User: An aspartate in a helical, largely acidic patch of a GYD family protein from Halobacteria meets both chains of my antibody Fv.
The target is: MPTYLTLLRYTEQGISTVESSPDRLESHKDLVADLGGEFKDFYLTMGQYDGIAIAAFPDDETAAEYALILGKAGNVRTETLRAFSDDEFESIVTDLS
The starting Fv is: VH: QVQLQQSGPRLVRPSQTLSLTCAISGDSVTNSAYFWSWIRQSPSRGLEWLGRTFKRSSWRNDYAVSVKSRITVNPDTSRNQFTLQLNSVTPEDTALYYCARSELGVPAFDIWGQGTLVTVSS VL: QSALTQPASVSGSPGQSITISCTGTSSGVSSRFRPSWYQQHPDKAPKVLLYETSKRPSGVSSRFSGSKSGNTASLTISGLQAEDQADYHCSSRGATVGIVFGGGTKLTVL

This is the structural model for those sequences.
């Protein structure tokens, strides 16, 4: 199942209510599960992004739907990266030969 | 106000197909914010989630592993309802059957049908 | 073996507080344990009391509260009343797709 990195930045709404962000994160874990995905991890980050969520989804369309649902709530803006595990990366490199 | 109204036969013979219908009023079965589930209850097993249907870009289903080989849950958009079909029933399928609604991202059933007691016996 | 374990019965007197536990196994429930609670009177469908561990839907008395620690959730009913005599069920997202329920707890108000 494909893995995605969701990089997020709080909006003004999101940061002004940041005390609720841990509860919002728990609700989004349920959303990931309902979309057929698997939530892997979350990190609060410093720098140009405020957080990173790591989750697997069945396909790109589902990952896009998740990102839109997140953004529609108005608390974060997202950028999404399709990621490959170290094992997947090894397989990809092997096929280059 | 959203309500779920169940219908279907109360007696089914072993090896036949159990079929139940849940009619929705006050909302649409196509509302992508919701899942439409079947749950059953028996003295020996308690409450047991069986499966659901829901609308995304297309209709999708999720089924409990215990019944996955025998179950079908179908929407009927023209009648605004959804159905349960459980094939090859045995007396262990005797239970009180409920339809229920839950919201996407919220694993709780906020609206339930009235229940239908189905007996499987010869 | 149930993925969610509840005591078979609990009892209390009017005006007391009681607590019903619900414990999930790591193999049976989602690693994100945020259960829901239902009240069921005889011959009635279950009614949701709490969702996402502790949130009350509109119209549910503040006498019902929820908490969790690890994979154990608690439903607390304060100020017990005769009408609280019912069956109580917890539920959670399963380790696979779907929802799992506890075996239920019969509350007797003495």
């Amino acid at each position: 199942m494909p893995t995605y990195l969701t990089l997020l930045r709080y909006t003004e709404q999101g940061i002004s209510t940041v005390e609720s962000s841990p509860d919002r994160l728990e609700s989004h874990k349920d959303l990931v599960a309902d979309l057929g995905g698997e939530f892997k991890d979350f990190y609060l980050t410093m720098g140009q992004y405020d957080g990173i969520a790591i989750a697997a989804f069945p396909d790109d369309e589902t990952a896009a739907e998740y990102a839109l649902i997140l953004g529609k709530a108005g608390n974060v803006r997202t950028e999404t990266l399709r990621a490959f595990s170290d094992d997947e990366f090894e397989s990809i490199v092997t096929d280059l030969s | 106000q959203v309500q779920l109204q169940q219908s279907g036969p109360r007696l089914v013979r072993p090896s036949q197909t159990l079929s139940l219908t849940c009619a929705i009023s006050g909302d649409s079965v196509t509302n992508s914010a919701y899942f439409w589930s079947w749950i059953r209850q028996s003295p020996s097993r308690g409450l047991e989630w069986l499966g659901r249907t829901f609308k995304r870009s297309s209709w999708r289903n999720d089924y409990a592993v215990s019944v996955k080989s025998r179950i079908t849950v179908n929407p009927d958009t023209s009648r605004n309802q959804f159905t349960l079909q459980l094939n090859s029933v045995t007396p262990e399928d005797t239970a009180l059957y409920y339809c229920a609604r839950s919201e996407l991202g919220v694993p709780a059933f906020d609206i339930w049908g009235q229940g239908t007691l189905v007996t499987v016996s010869s | 073996q149930s993925a969610l374990t509840q005591p078979a019965s609990v009892s209390g007197s009017p005006g007391q507080s009681i607590t019903i536990s619900c414990t999930g196994t790591s193999s049976g429930v989602s690693s994100r344990f945020r259960p829901s609670w239902y009240q069921q009177h005889p011959d009635k469908a279950p009614k949701v009391l709490l969702y996402e561990t502790s949130k009350r839907p509109s119209g549910v008395s503040s006498r019902f509260s929820g908490s969790k620690s690890g994979n154990t959730a608690s439903l607390t009913i304060s100020g017990l009343q005769a009408e609280d005599q019912a069956d109580y069920h917890c539920s959670s997202r399963g380790a696979t797709v779907g929802i799992v329920f506890g075996g239920g707890t019969k509350l007797t108000v003495l």
What surrounds that aspartate?

Advisor: Target Asp34 meets H:Phe35, H:Leu104, H:Gly105 and L:Arg93. H: and L: mark the binder's heavy and light chains, unprefixed residues are the target's, and numbering is sequential along each chain. All structures and binding changes here are computed, not measured.

User: Does the Fv bind the target better with H:A33D?

Advisor: No, predicted binding is about the same. Neither alanine nor aspartate makes a lasting target contact from this CDR-H1 position, so the starting design remains the current lead.

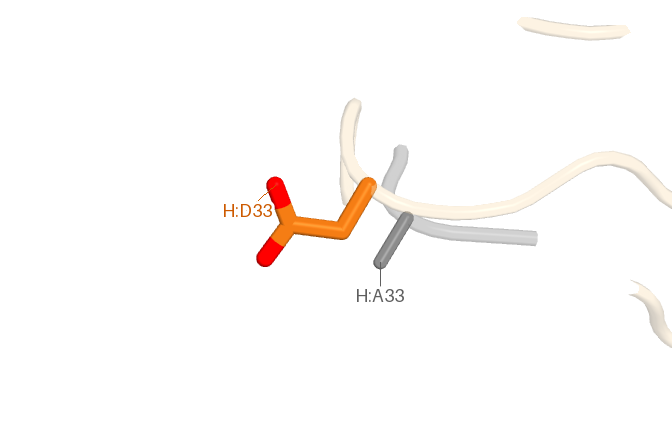
H:A33D is shown with the old side chain gray and the new one orange; target residues, blue in close-ups, are too distant to appear. In every panel, a dashed line is a polar contact in that particular model; the discussion ignores those that don't recur across predictions.

User: Could H:R56L cost the binder some of its grip?

Advisor: No, the predicted grip tightens. In CDR-H2, H:Arg56 forms a salt bridge with Glu65, whereas leucine packs against it. Glu65 gains a hydrogen bond from H:Ser57 and a salt bridge from H:Arg60, so leucine may let its neighbours take over the polar work. Farther away, L:Arg32 gains a bridge to Asp30, while H:Leu104 loses contact with Asp34 and L:Arg34 loses its bonds to Asp23 and Ser27. The edit joins the current lead.

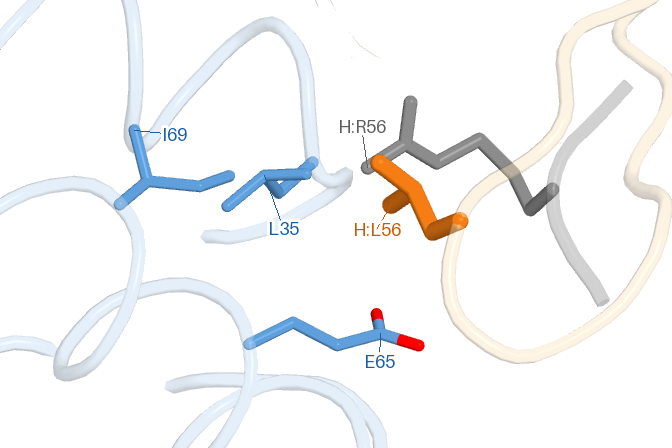
H:R56L is shown with target Leu35, Glu65 and Ile69.

User: Is the Fv a worse binder than the current lead after H:L56I?

Advisor: No, it is predicted to bind about the same. Isoleucine also packs against Glu65, now joined in that by H:Ser57. Either aliphatic shape seems to fit, and leucine stays.

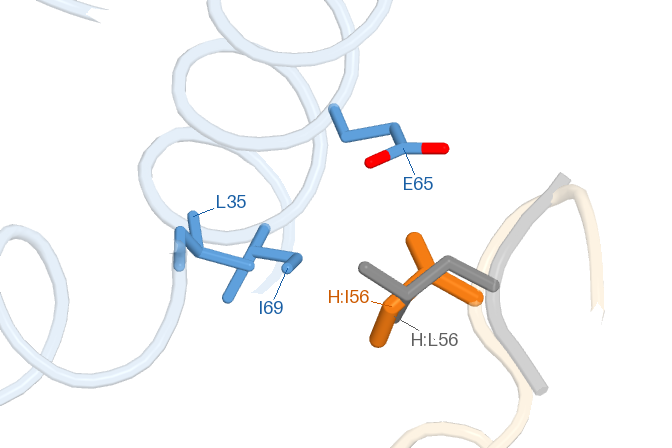
H:L56I is shown with target Leu35, Glu65 and Ile69.

User: Could H:S57A boost binding?

Advisor: No, binding is expected to stay level. Alanine loses the serine hydroxyl's hydrogen bond to Glu65 but keeps the backbone one, suggesting that the hydroxyl adds little. Serine stays.

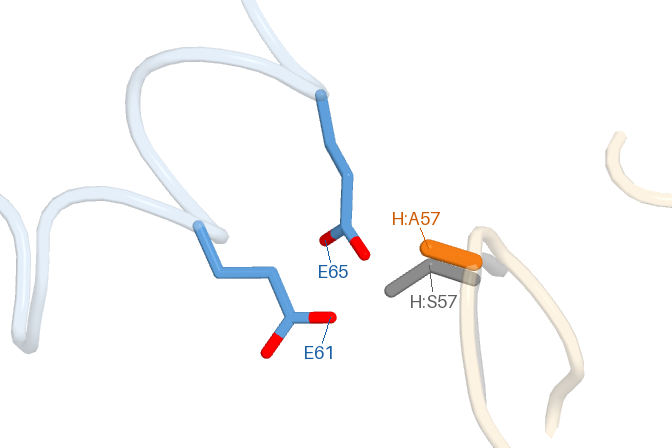
H:S57A is shown with target Glu61 and Glu65.

User: Would H:L104N likely compromise the binder's hold?

Advisor: Yes, the predicted hold is far weaker. H:Leu104 in CDR-H3 rests against Leu31, a hydrophobic spot among the acids. The asparagine variant cannot be placed reliably on the target, so its contacts are unknown, but a polar amide is plausibly a poor partner for Leu31. Leucine stays.

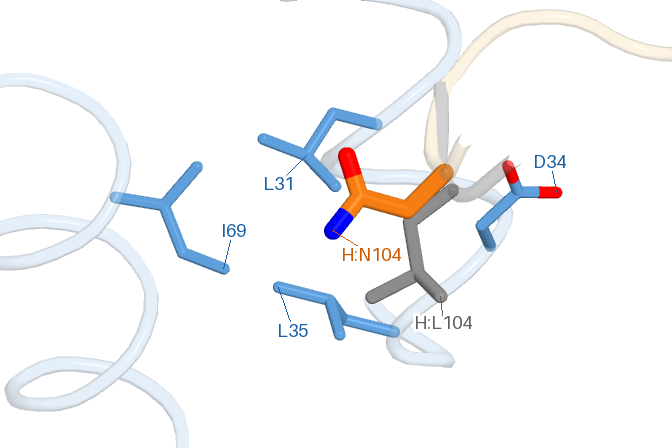
H:L104N is shown with target Leu31, Asp34, Leu35 and Ile69.

User: Is the interaction likely to be reinforced by L:R93Q?

Advisor: No, it is predicted to be severely undermined. L:Arg93 in CDR-L3 forms salt bridges with Asp30 and Asp34 and lies against Asp30 and Ala33. No trustworthy arrangement emerges with glutamine, so the cause is an inference: a shorter, neutral side chain cannot supply those bridges. Arginine stays.

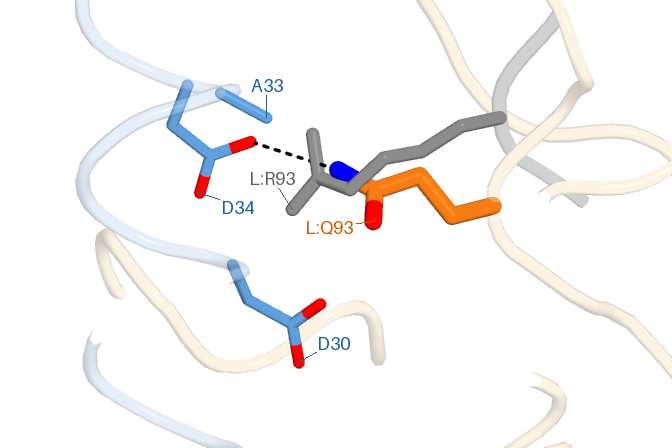
L:R93Q is shown with target Asp30, Ala33 and Asp34.

User: Does the Fv bind better with H:S57H?

Advisor: No, modelled binding is about the same. Histidine keeps serine's hydrogen bonds to Glu65 and adds packing against Glu61. L:Arg34 also regains its bridge to Asp23, and L:Glu52 bonds to Ser27. These extra contacts bring no clear benefit, so serine stays.

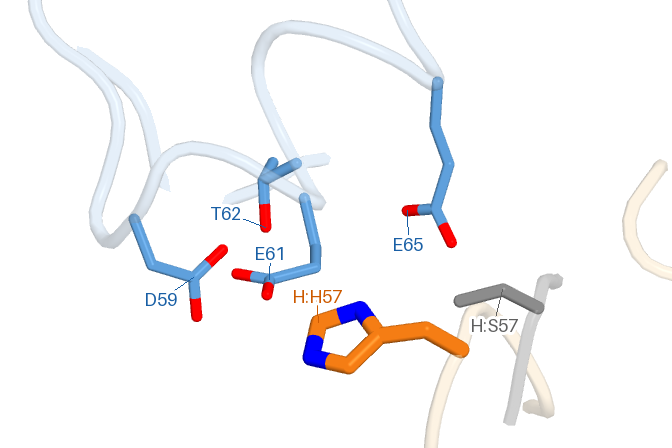
H:S57H is shown with target Asp59, Glu61, Thr62 and Glu65.

User: Could L:R32N cost the binder some grip?

Advisor: No, the computed grip tightens. L:Arg32 in CDR-L1 forms salt bridges with Glu26 and Asp30 and lies against Lys29. Asparagine keeps the Lys29 contact and hydrogen-bonds to Asp30 and the Glu26 backbone, while new salt bridges link H:Arg52 to Asp34 and L:Arg34 to Asp23. A compact, neutral amide may sit more comfortably beside the positive Lys29. The edit joins H:R56L in the current lead.

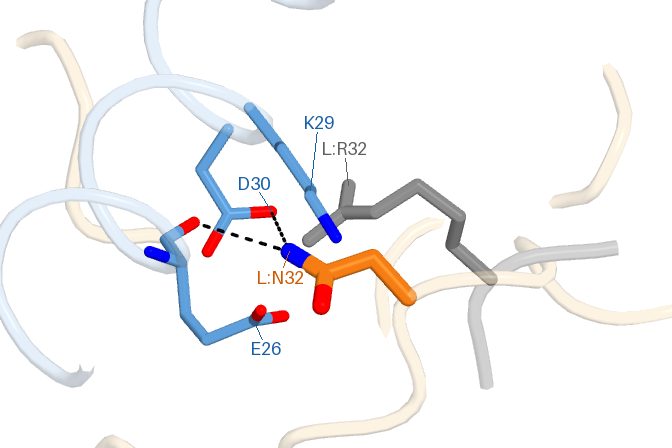
L:R32N is shown with target Glu26, Lys29 and Asp30.

User: Is the Fv a worse binder after H:T30S?

Advisor: No, predicted binding is about the same. Neither threonine nor serine steadily touches the target from this CDR-H1 position, so the lost methyl group probably matters little. Threonine stays.

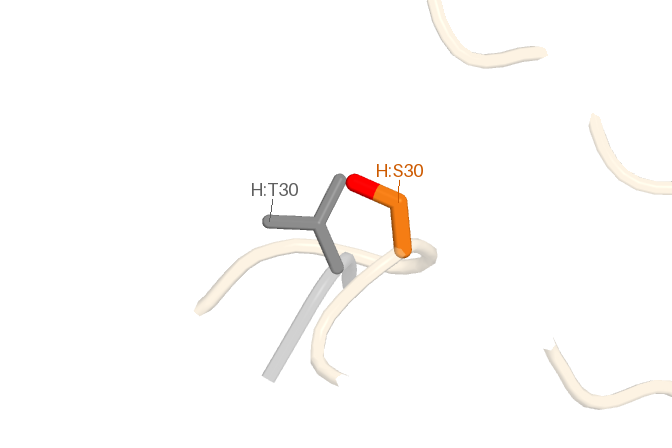
H:T30S is shown with no target residue near enough to draw.

User: Could L:N32Y boost binding?

Advisor: No, it is predicted to reduce binding. Tyrosine keeps the Lys29 contact and reaches Phe39, but gives up asparagine's hydrogen bonds to Asp30 and the Glu26 backbone. With arginine also less favored, this position seems to suit a small polar group that can bond to the helix backbone. Asparagine stays.

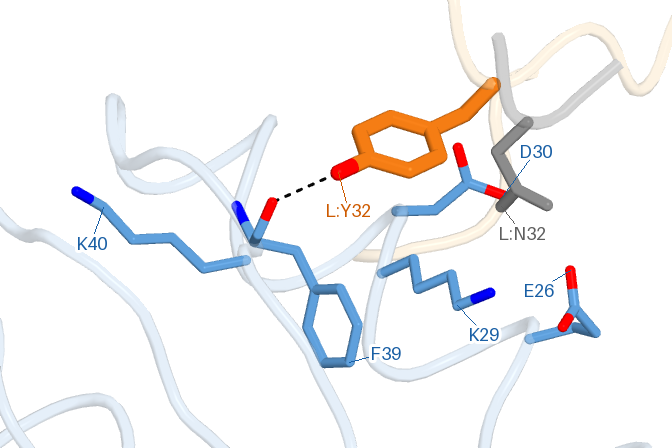
L:N32Y is shown with target Glu26, Lys29, Asp30, Phe39 and Lys40.

User: Would H:F35I likely compromise the hold?

Advisor: Unlikely; the hold is predicted to tighten. Both residues pack against Asp34 from CDR-H1, and the only other change is that L:Asn32 loses its hydrogen bond to Asp30. The contacts do not explain the gain, though a smaller aliphatic side chain may fit better around Asp34. The edit is carried into the current lead.

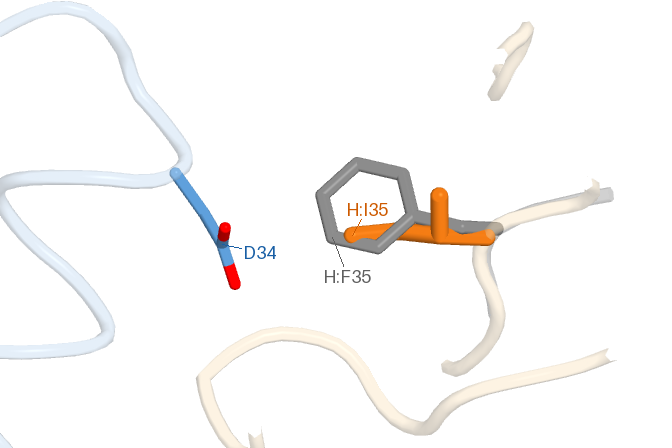
H:F35I is shown with target Asp34.

User: Is the interaction likely to be reinforced by H:E103K?

Advisor: No, the prediction leaves it as is. Glutamate and lysine alike only graze Asp34 from CDR-H3, and L:Arg34 loses its bond to the Glu26 backbone. A positive charge looks attractive near an acidic patch, but this position may be too peripheral to benefit. Glutamate stays.

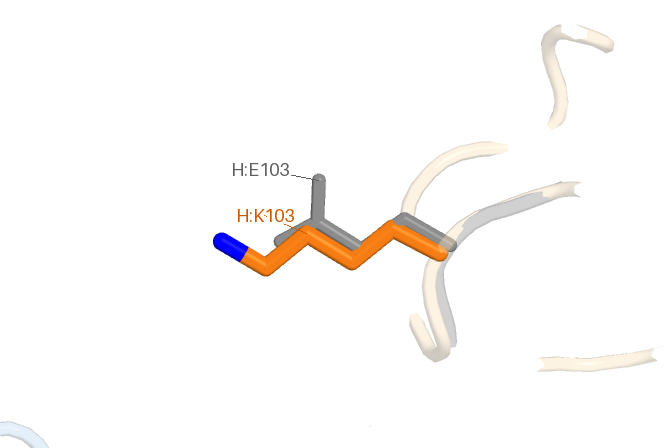
H:E103K is shown with no target residue near enough to draw.

User: Does the Fv bind better with L:R93Y?

Advisor: No, predicted binding is worse. Tyrosine packs against Asp30 and Asp34 and hydrogen-bonds to Asp34, but arginine's salt bridges, Ala33 contact and bond to the Asp30 backbone disappear. H:Pro107 also leaves Asp30, while L:Asn32 regains its bond there. Since neutral glutamine falls short too, the positive charge probably matters. Arginine stays.

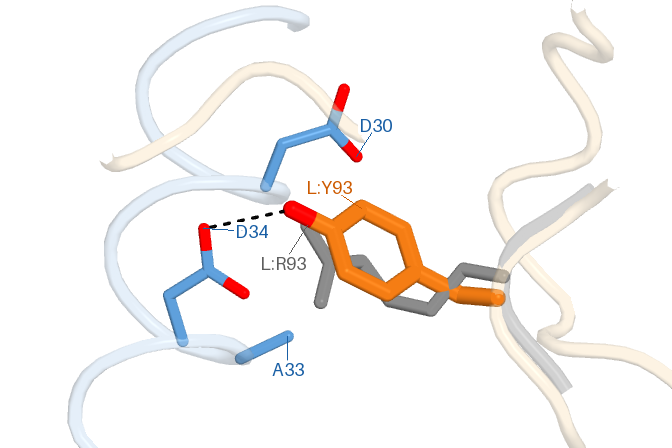
L:R93Y is shown with target Asp30, Ala33 and Asp34.

User: Could H:G105N cost the binder some grip?

Advisor: Yes, the modelled grip loosens. Asparagine keeps this CDR-H3 glycine's backbone hydrogen bond to Asp34 and adds packing against Asp30 and Leu31, while L:Asn32 regains its Asp30 bond. Those contacts do not account for the loss; a side chain here may crowd the helix or strain the loop. Glycine stays.

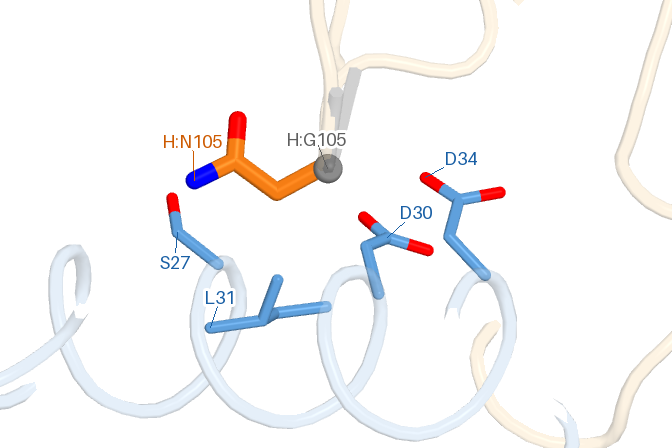
H:G105N is shown with target Ser27, Asp30, Leu31 and Asp34.

User: Is the Fv a worse binder than the current lead after L:E52Q?

Advisor: No, it is expected to bind about the same. L:Glu52 in CDR-L2 sits near the like charges of Asp23 and Asp30. Glutamine removes that repulsion and hydrogen-bonds to Ser27, but L:Arg34 loses its Asp30 salt bridge and its bond to the Glu26 backbone. The effects may cancel, and glutamate stays.

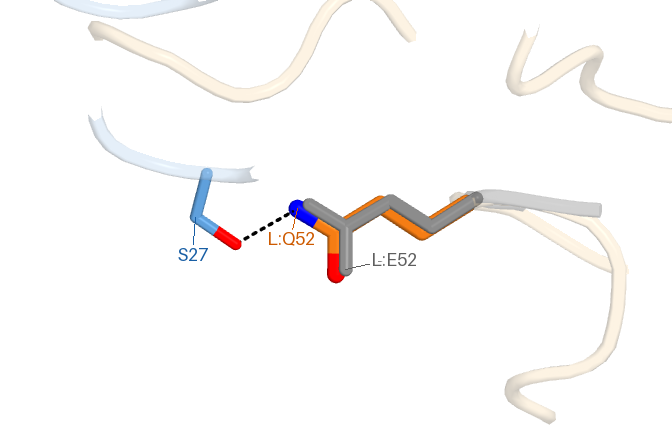
L:E52Q is shown with target Ser27.

User: Which design comes out best overall?

Advisor: The Fv carrying H:R56L, L:R32N and H:F35I is predicted to bind far better than the start, with a confidently modelled interface.
Its sequence is: VH: QVQLQQSGPRLVRPSQTLSLTCAISGDSVTNSAYIWSWIRQSPSRGLEWLGRTFKLSSWRNDYAVSVKSRITVNPDTSRNQFTLQLNSVTPEDTALYYCARSELGVPAFDIWGQGTLVTVSS VL: QSALTQPASVSGSPGQSITISCTGTSSGVSSNFRPSWYQQHPDKAPKVLLYETSKRPSGVSSRFSGSKSGNTASLTISGLQAEDQADYHCSSRGATVGIVFGGGTKLTVL

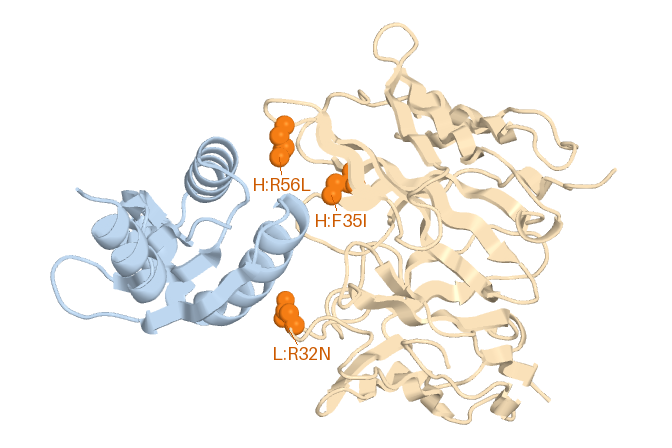
The whole final complex is shown with the target pale blue, the binder pale orange and the side chains that differ from the start as orange spheres.

User: What does this target want from a binder?

Advisor: The predictions favor well-placed positive charge beside a hydrophobic contact: L:Arg93 spanning Asp30 and Asp34, H:Leu104 against Leu31, and H:Gly105 offering its backbone to Asp34. Further modelled salt bridges, from positions not themselves edited, join L:Arg34 to Asp23 and Asp30, L:Lys55 to Asp23, H:Arg52 to Asp34 and H:Arg60 to Glu65.

Elsewhere, fit seems to count for more than charge. The predictions prefer isoleucine to phenylalanine at H:35, an aliphatic residue at H:56 and a small amide at L:32, while H:30, H:33, H:57, H:103 and L:52 tolerate the edits tried. They argue against neutralizing L:Arg93, making H:Leu104 polar, adding bulk at H:Gly105 or L:Asn32, and assuming that an acidic surface rewards arginine everywhere.